Our target is YabP, a sporulation protein from Halobacteroidaceae, and the sequence we use may be just one domain of it. The site is a patch of beta strands and neighboring loops, and the binder is a nanobody.

The target sequence: MEDNKEQKLTLSNREYLELTGVTEVINFTEDAILLESNLGNLTISGENLHVKHLDLENSQLVVTGYVTELKYNQEGKAENFIKRLFK

The starting nanobody: QVQLVESGGGSVQAGGSLRLSCAASGNTSNLLALGWFRQGPGKEREGVASIATLSGKTYYTDSVKGRFTISQDNAKNTIYLQMNSLKPEDTAMYFCAGSPSARRSQIRPERYQYWGRGTQVTVSS

Backbone model:
Amino acid sequence: MEDNKEQKLTLSNREYLELTGVTEVINFTEDAILLESNLGNLTISGENLHVKHLDLENSQLVVTGYVTELKYNQEGKAENFIKRLFK
Amino acid sequence: QVQLVESGGGSVQAGGSLRLSCAASGNTSNLLALGWFRQGPGKEREGVASIATLSGKTYYTDSVKGRFTISQDNAKNTIYLQMNSLKPEDTAMYFCAGSPSARRSQIRPERYQYWGRGTQVTVSS
């Protein structure tokens, strides 16, 4: 698989999520899915979440269920905050 | 909670075949990988074969490639290990394991959260 920075996220009706660029599923429950992706770690939160399709060779994930939060956890935000305090 | 129950172990002469089964029950919808592991006398537990439950992609350790085949049923909560051309060095306790995580080439035991009690396979010369 090539290193690919491209990621596409499509959320339909808050019930059907398609995501490319997924490199690992860290943990999966009906309330939360923790992911590694080519653009950083991502948490999907919701209710009755199910993984409908997962193909790590093509970096594809499809999740169903009711989505309440999509959060990218990017390193560097805490670092940038600290830099502003110490300038 | 997930329960994994292995069956199909036994004794066989070298060159023979055995087929192991592992039935998963309980909250199995979160299992993204299932696999077979083994532990010989005085050795660490090692990965043998695994399957990504949604895609069907399989992985094997080098020592069993071409001889062992992992598969799953249509409901994806039972896996099998067909073991052909068995050798004395295949003698071990064989464990079924499952994981709510997924990555490529997932045959490392530390990646698995649920474990069966194991079934003994003994291959005599």

We number each chain sequentially, without an antibody numbering scheme. Everything said here about binding is inferred from computed structures, with no measurement behind it.

On the target, the site covers E24 to E30 and most of H50 to E57. In the starting model, the nanobody's CDR3 residues P100 and A102 form backbone hydrogen bonds with target F28 and V25, while CDR1 and CDR2 pack nearby. Each step makes one or more swaps in the nanobody and is compared with the template, our best design so far.

We begin in CDR3 with R103→K, which is predicted to be beneficial and becomes the template. Lysine keeps the positive charge and lies against the target's acidic E24, as arginine did. Elsewhere, binder Y59 gains a hydrogen bond to target E57, which may contribute.

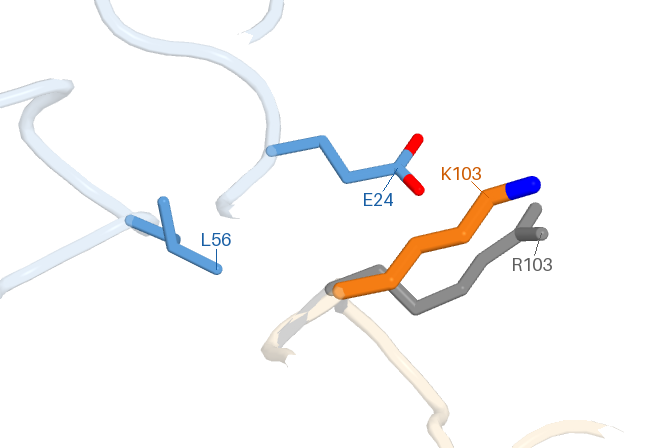
R103→K near target E24 and L56, with the old side chain gray, the new one orange and target residues blue. In every panel, a dashed line is a polar contact in that particular model; some don't hold up in repeat predictions, and the text doesn't count them.

Further along CDR3, R111→D is predicted to be strongly deleterious. Arginine formed a salt bridge with target E24; with aspartate, the nanobody cannot be placed reliably. The charge reversal is a suspect, but this does not show that the bridge is essential.

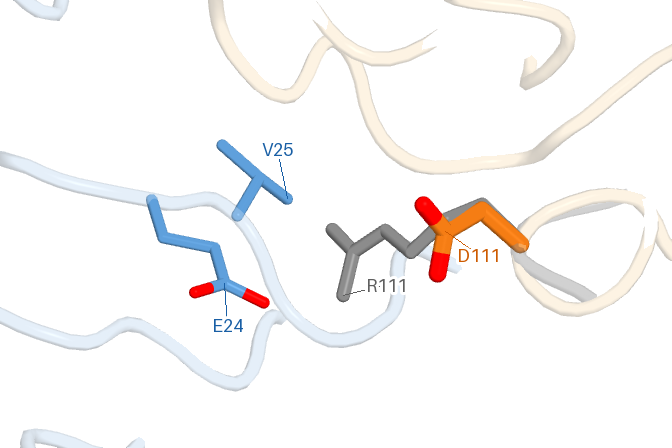
R111→D, overlaid on the earlier pose, with target E24 and V25.

In CDR1, the prediction for L32→F is strongly deleterious. Leucine nestles against target V25, F28 and V51, and the variant has no dependable binding mode. A rigid ring may be too bulky for that hydrophobic spot.

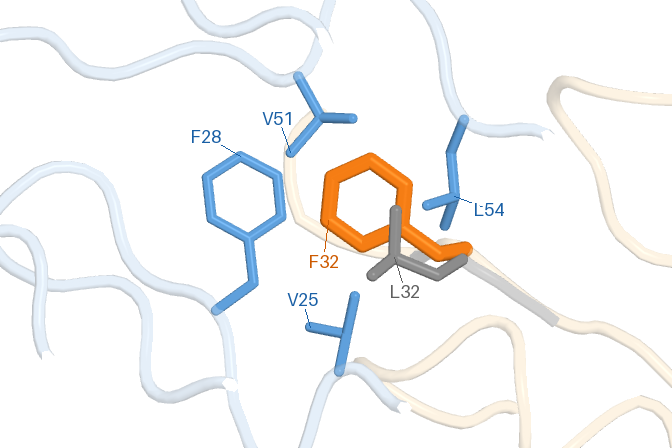
L32→F, superposed on the earlier pose, among target V25, F28, V51 and L54.

L32→I is also predicted to be strongly deleterious, again leaving the placement uncertain. Isoleucine has leucine's size but branches nearer the backbone, so shape seems to matter as well as hydrophobicity.

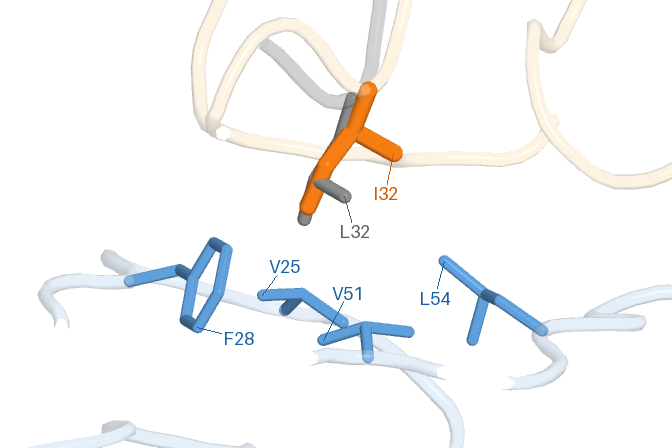
L32→I with target V25, F28, V51 and L54.

Next comes L32→M + Y59→I + R111→I, predicted to be strongly deleterious, with no trustworthy complex. It alters the leucine's packing and removes the groups that bonded to target E57 and E24, so we cannot apportion blame.

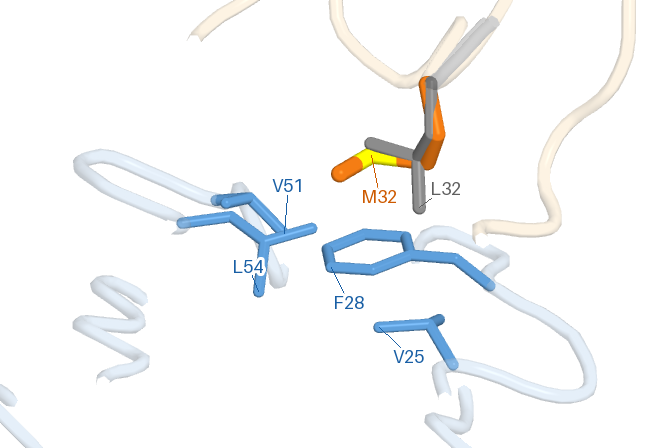
L32→M beside target V25, F28, V51 and L54.

L54→H + P100→Q is predicted to be beneficial, and both enter the template. In CDR2, histidine keeps the leucine's contact with target V51 and also reaches the target's L54, as binder L32 now does. In CDR3, glutamine retains the backbone pairing with target F28 and adds a side-chain hydrogen bond to that backbone, which proline cannot do. Either swap could carry the gain.

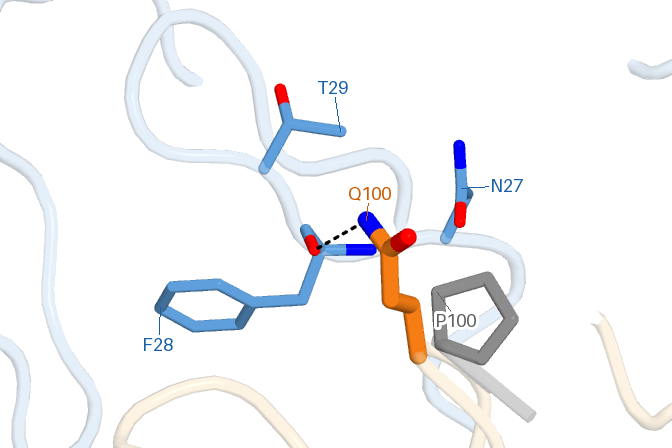
P100→Q alongside target N27, F28 and T29.

With L32→A, the predicted effect is strongly deleterious, and no convincing pose emerges. A methyl group presumably cannot fill the space between target V25, F28, V51 and L54. Larger, smaller and differently branched residues have now all fared poorly here.

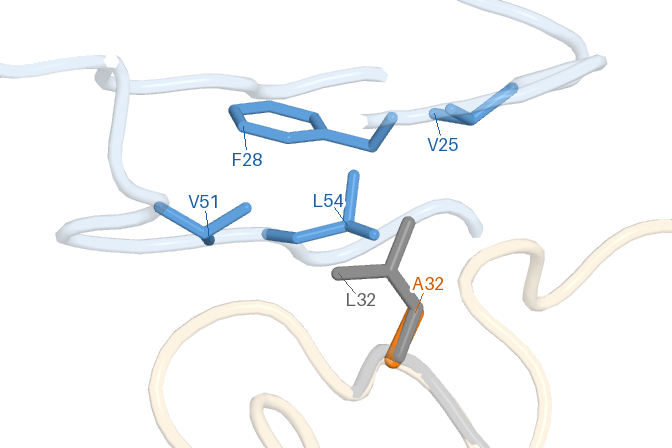
L32→A, placed on the earlier pose, with target V25, F28, V51 and L54.

S29→D in CDR1 is predicted to be neutral, so serine stays. Its hydrogen bond to target H50 gives way to simple contact, and binder K57 loses touch with target E57. Neither appears decisive.

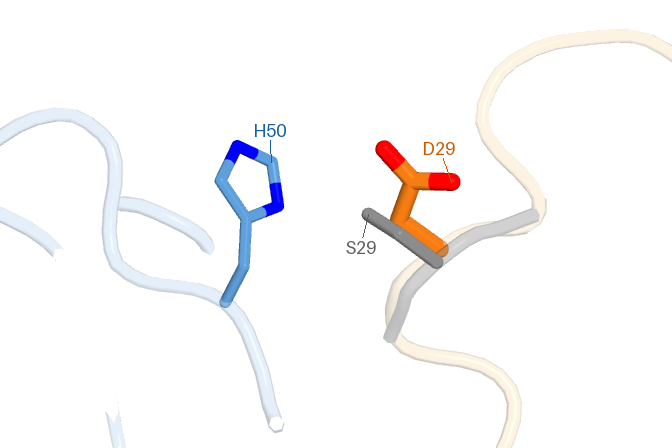
S29→D next to target H50.

The pair Q100→L + R104→S is predicted to be strongly deleterious. Leucine keeps the backbone pairing with target F28 but cannot make glutamine's extra bond. Serine gives up arginine's packing on target L56 and E57 and its salt bridge to E57. Binder K57 picks up a bridge to that glutamate, while Y59 loses its bond there. The lost polar contacts may explain the drop, but we cannot separate the swaps.

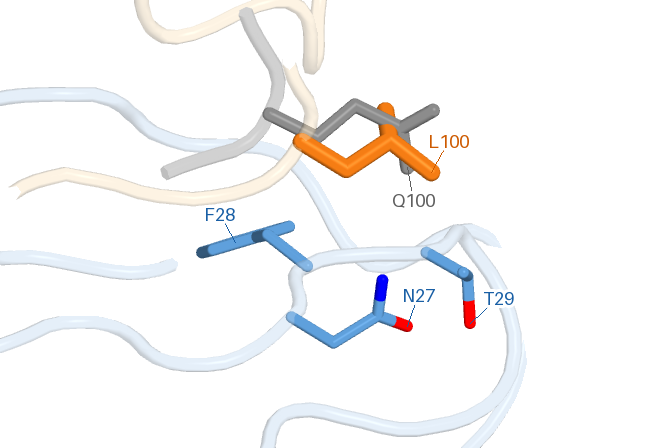
Q100→L with target N27, F28 and T29.

In CDR2, S55→Y comes out as neutral in the prediction and is set aside. Serine touches target D55, whereas tyrosine spreads across target L54 through E57. Broader contact does not automatically make a better design.

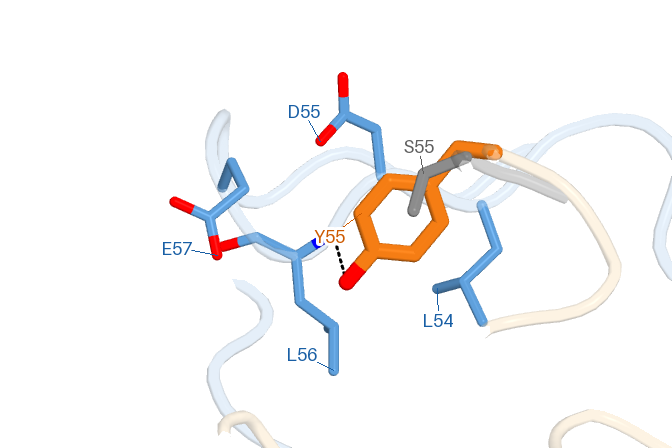
S55→Y against target L54, D55, L56 and E57.

L32→A + S101→G + R104→Y is predicted to be strongly deleterious, with no reliable docking. The original residues met the hydrophobic patch, target I26, and target L56 and E57, respectively. Since L32→A did comparable damage alone, we learn little about the other two.

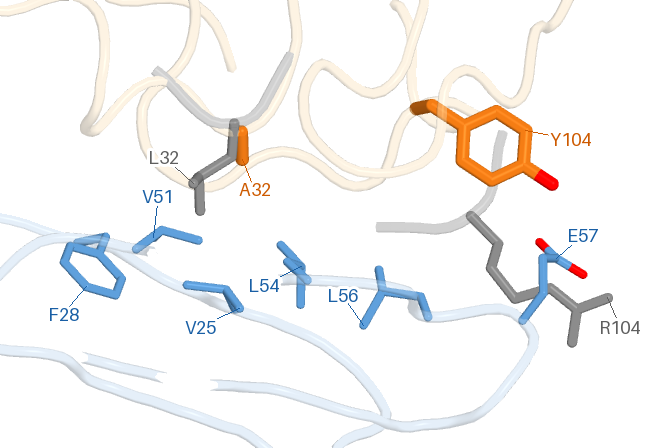
L32→A and R104→Y, overlaid on the earlier pose, with target V25, F28, V51, L54, L56 and E57.

Back in CDR1, N30→I is predicted to be beneficial, and we carry it forward. Asparagine rested on target F28 and hydrogen-bonded to the backbone of target L49. Isoleucine keeps only the F28 contact, which suggests that a nonpolar partner for that ring is worth more than the bond.

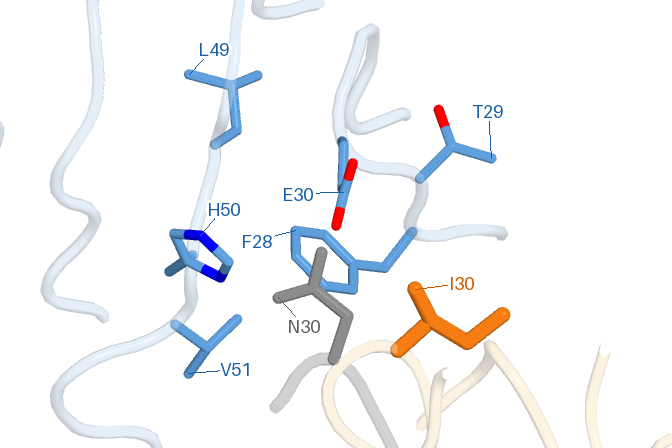
N30→I amid target F28, T29, E30, L49, H50 and V51.

For I30→F + Y59→H, the prediction is deleterious, and the template stands. Phenylalanine still lies on target F28, and histidine loses what was only a glancing contact with target E57. These contacts do not really explain the decline.

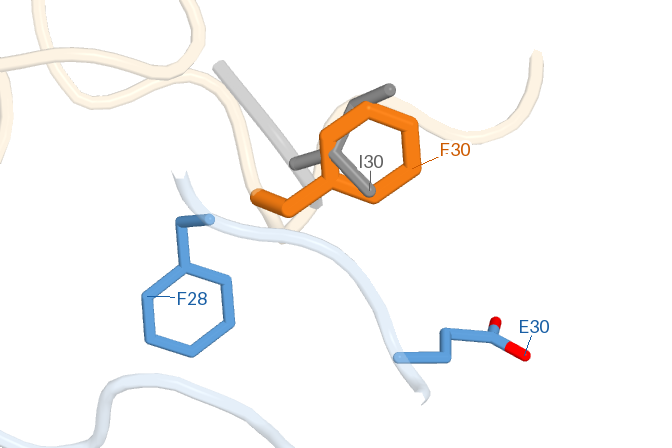
I30→F near target F28 and E30.

A52→L in CDR2 is predicted to be beneficial and joins the template. Alanine had no lasting contact with the target, while leucine reaches target L56. The likely gain is a new meeting of two nonpolar side chains.

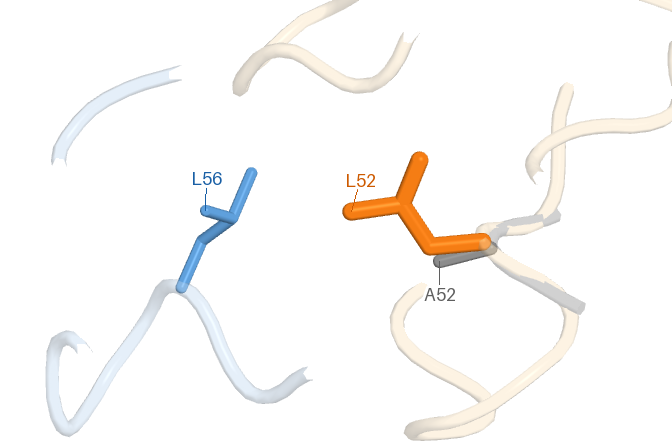
A52→L with target L56.

Now N27→H + R111→E + Y112→F, which is predicted to be beneficial and gives a new template. In CDR1, asparagine only grazed target E30; histidine packs against it and forms a hydrogen bond. Position 112 makes no steady contact before or after, and E111 abandons the salt bridge to target E24. Histidine is a plausible source of the gain, though it is never tried alone. Notice that an acid at 111 is tolerated in this setting, so charge alone is a poor explanation for R111→D.

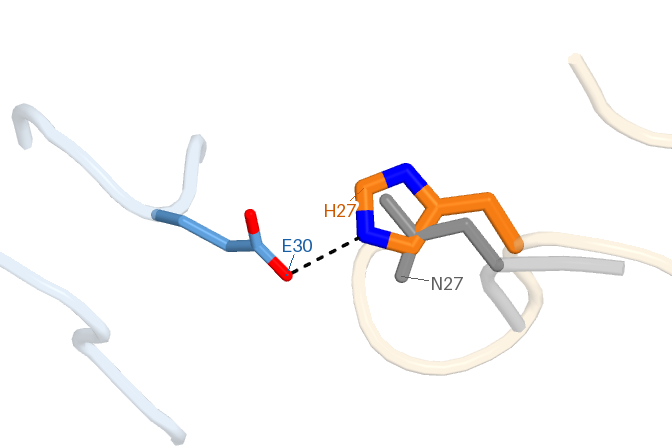
N27→H beside target E30.

On this template, S29→D is again predicted to be neutral and is not kept. Serine brushed target F28, E30 and H50. Aspartate hydrogen-bonds to H50 but brings its negative charge close to E30, and the effects may cancel.

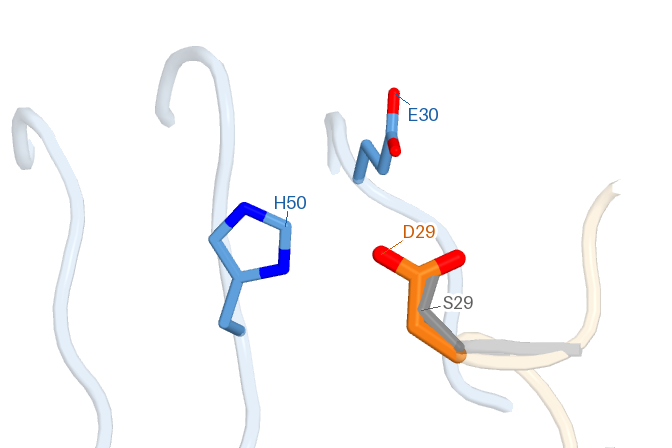
S29→D with target E30 and H50.

In CDR3, A102→Y is predicted to be strongly deleterious. The backbone bond to target V25 survives, and the ring adds contacts with target L54 and L56. But binder L52 no longer packs on L56, nor H27 on target E30. The large ring may crowd out its neighbor and shift the nanobody.

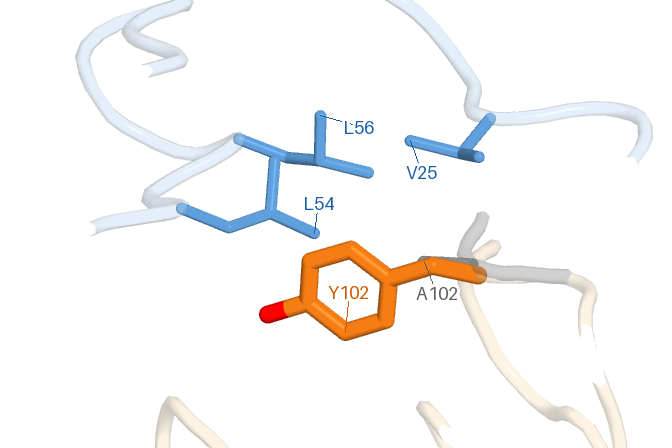
A102→Y near target V25, L54 and L56.

The best design overall is therefore the template completed by N27→H + R111→E + Y112→F, which also carries R103→K, L54→H, P100→Q, N30→I and A52→L. It is predicted to be far better than the start, with a confidently modelled interface.

Its sequence: QVQLVESGGGSVQAGGSLRLSCAASGHTSILLALGWFRQGPGKEREGVASILTHSGKTYYTDSVKGRFTISQDNAKNTIYLQMNSLKPEDTAMYFCAGSQSAKRSQIRPEEFQYWGRGTQVTVSS

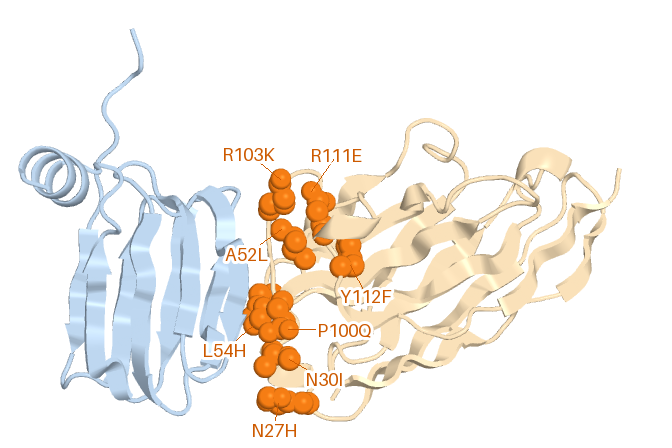
The whole final complex, with the target pale blue, the binder pale orange and side chains that differ from the start as orange spheres.

So what does this target want? The predictions favor a CDR3 that hydrogen-bonds to the backbone of target V25, I26 and F28, using binder Q100, S101 and a small A102, with K103 beside target E24. They favor fitted aliphatic side chains on the hydrophobic surface: above all binder L32 against V25, F28 and V51, then I30 on F28 and L52 on L56. Histidines at binder 27 and 54 bond to target E30 and the V51 backbone, although both arrived alongside other swaps.

The predictions argue against replacing binder L32, putting a bulky ring at 102 or aspartate at 111, or giving up Q100 and R104 together. The swaps tried at binder 29 and 55 bring no predicted gain, and the salt bridge to target E24 appears dispensable in the final design.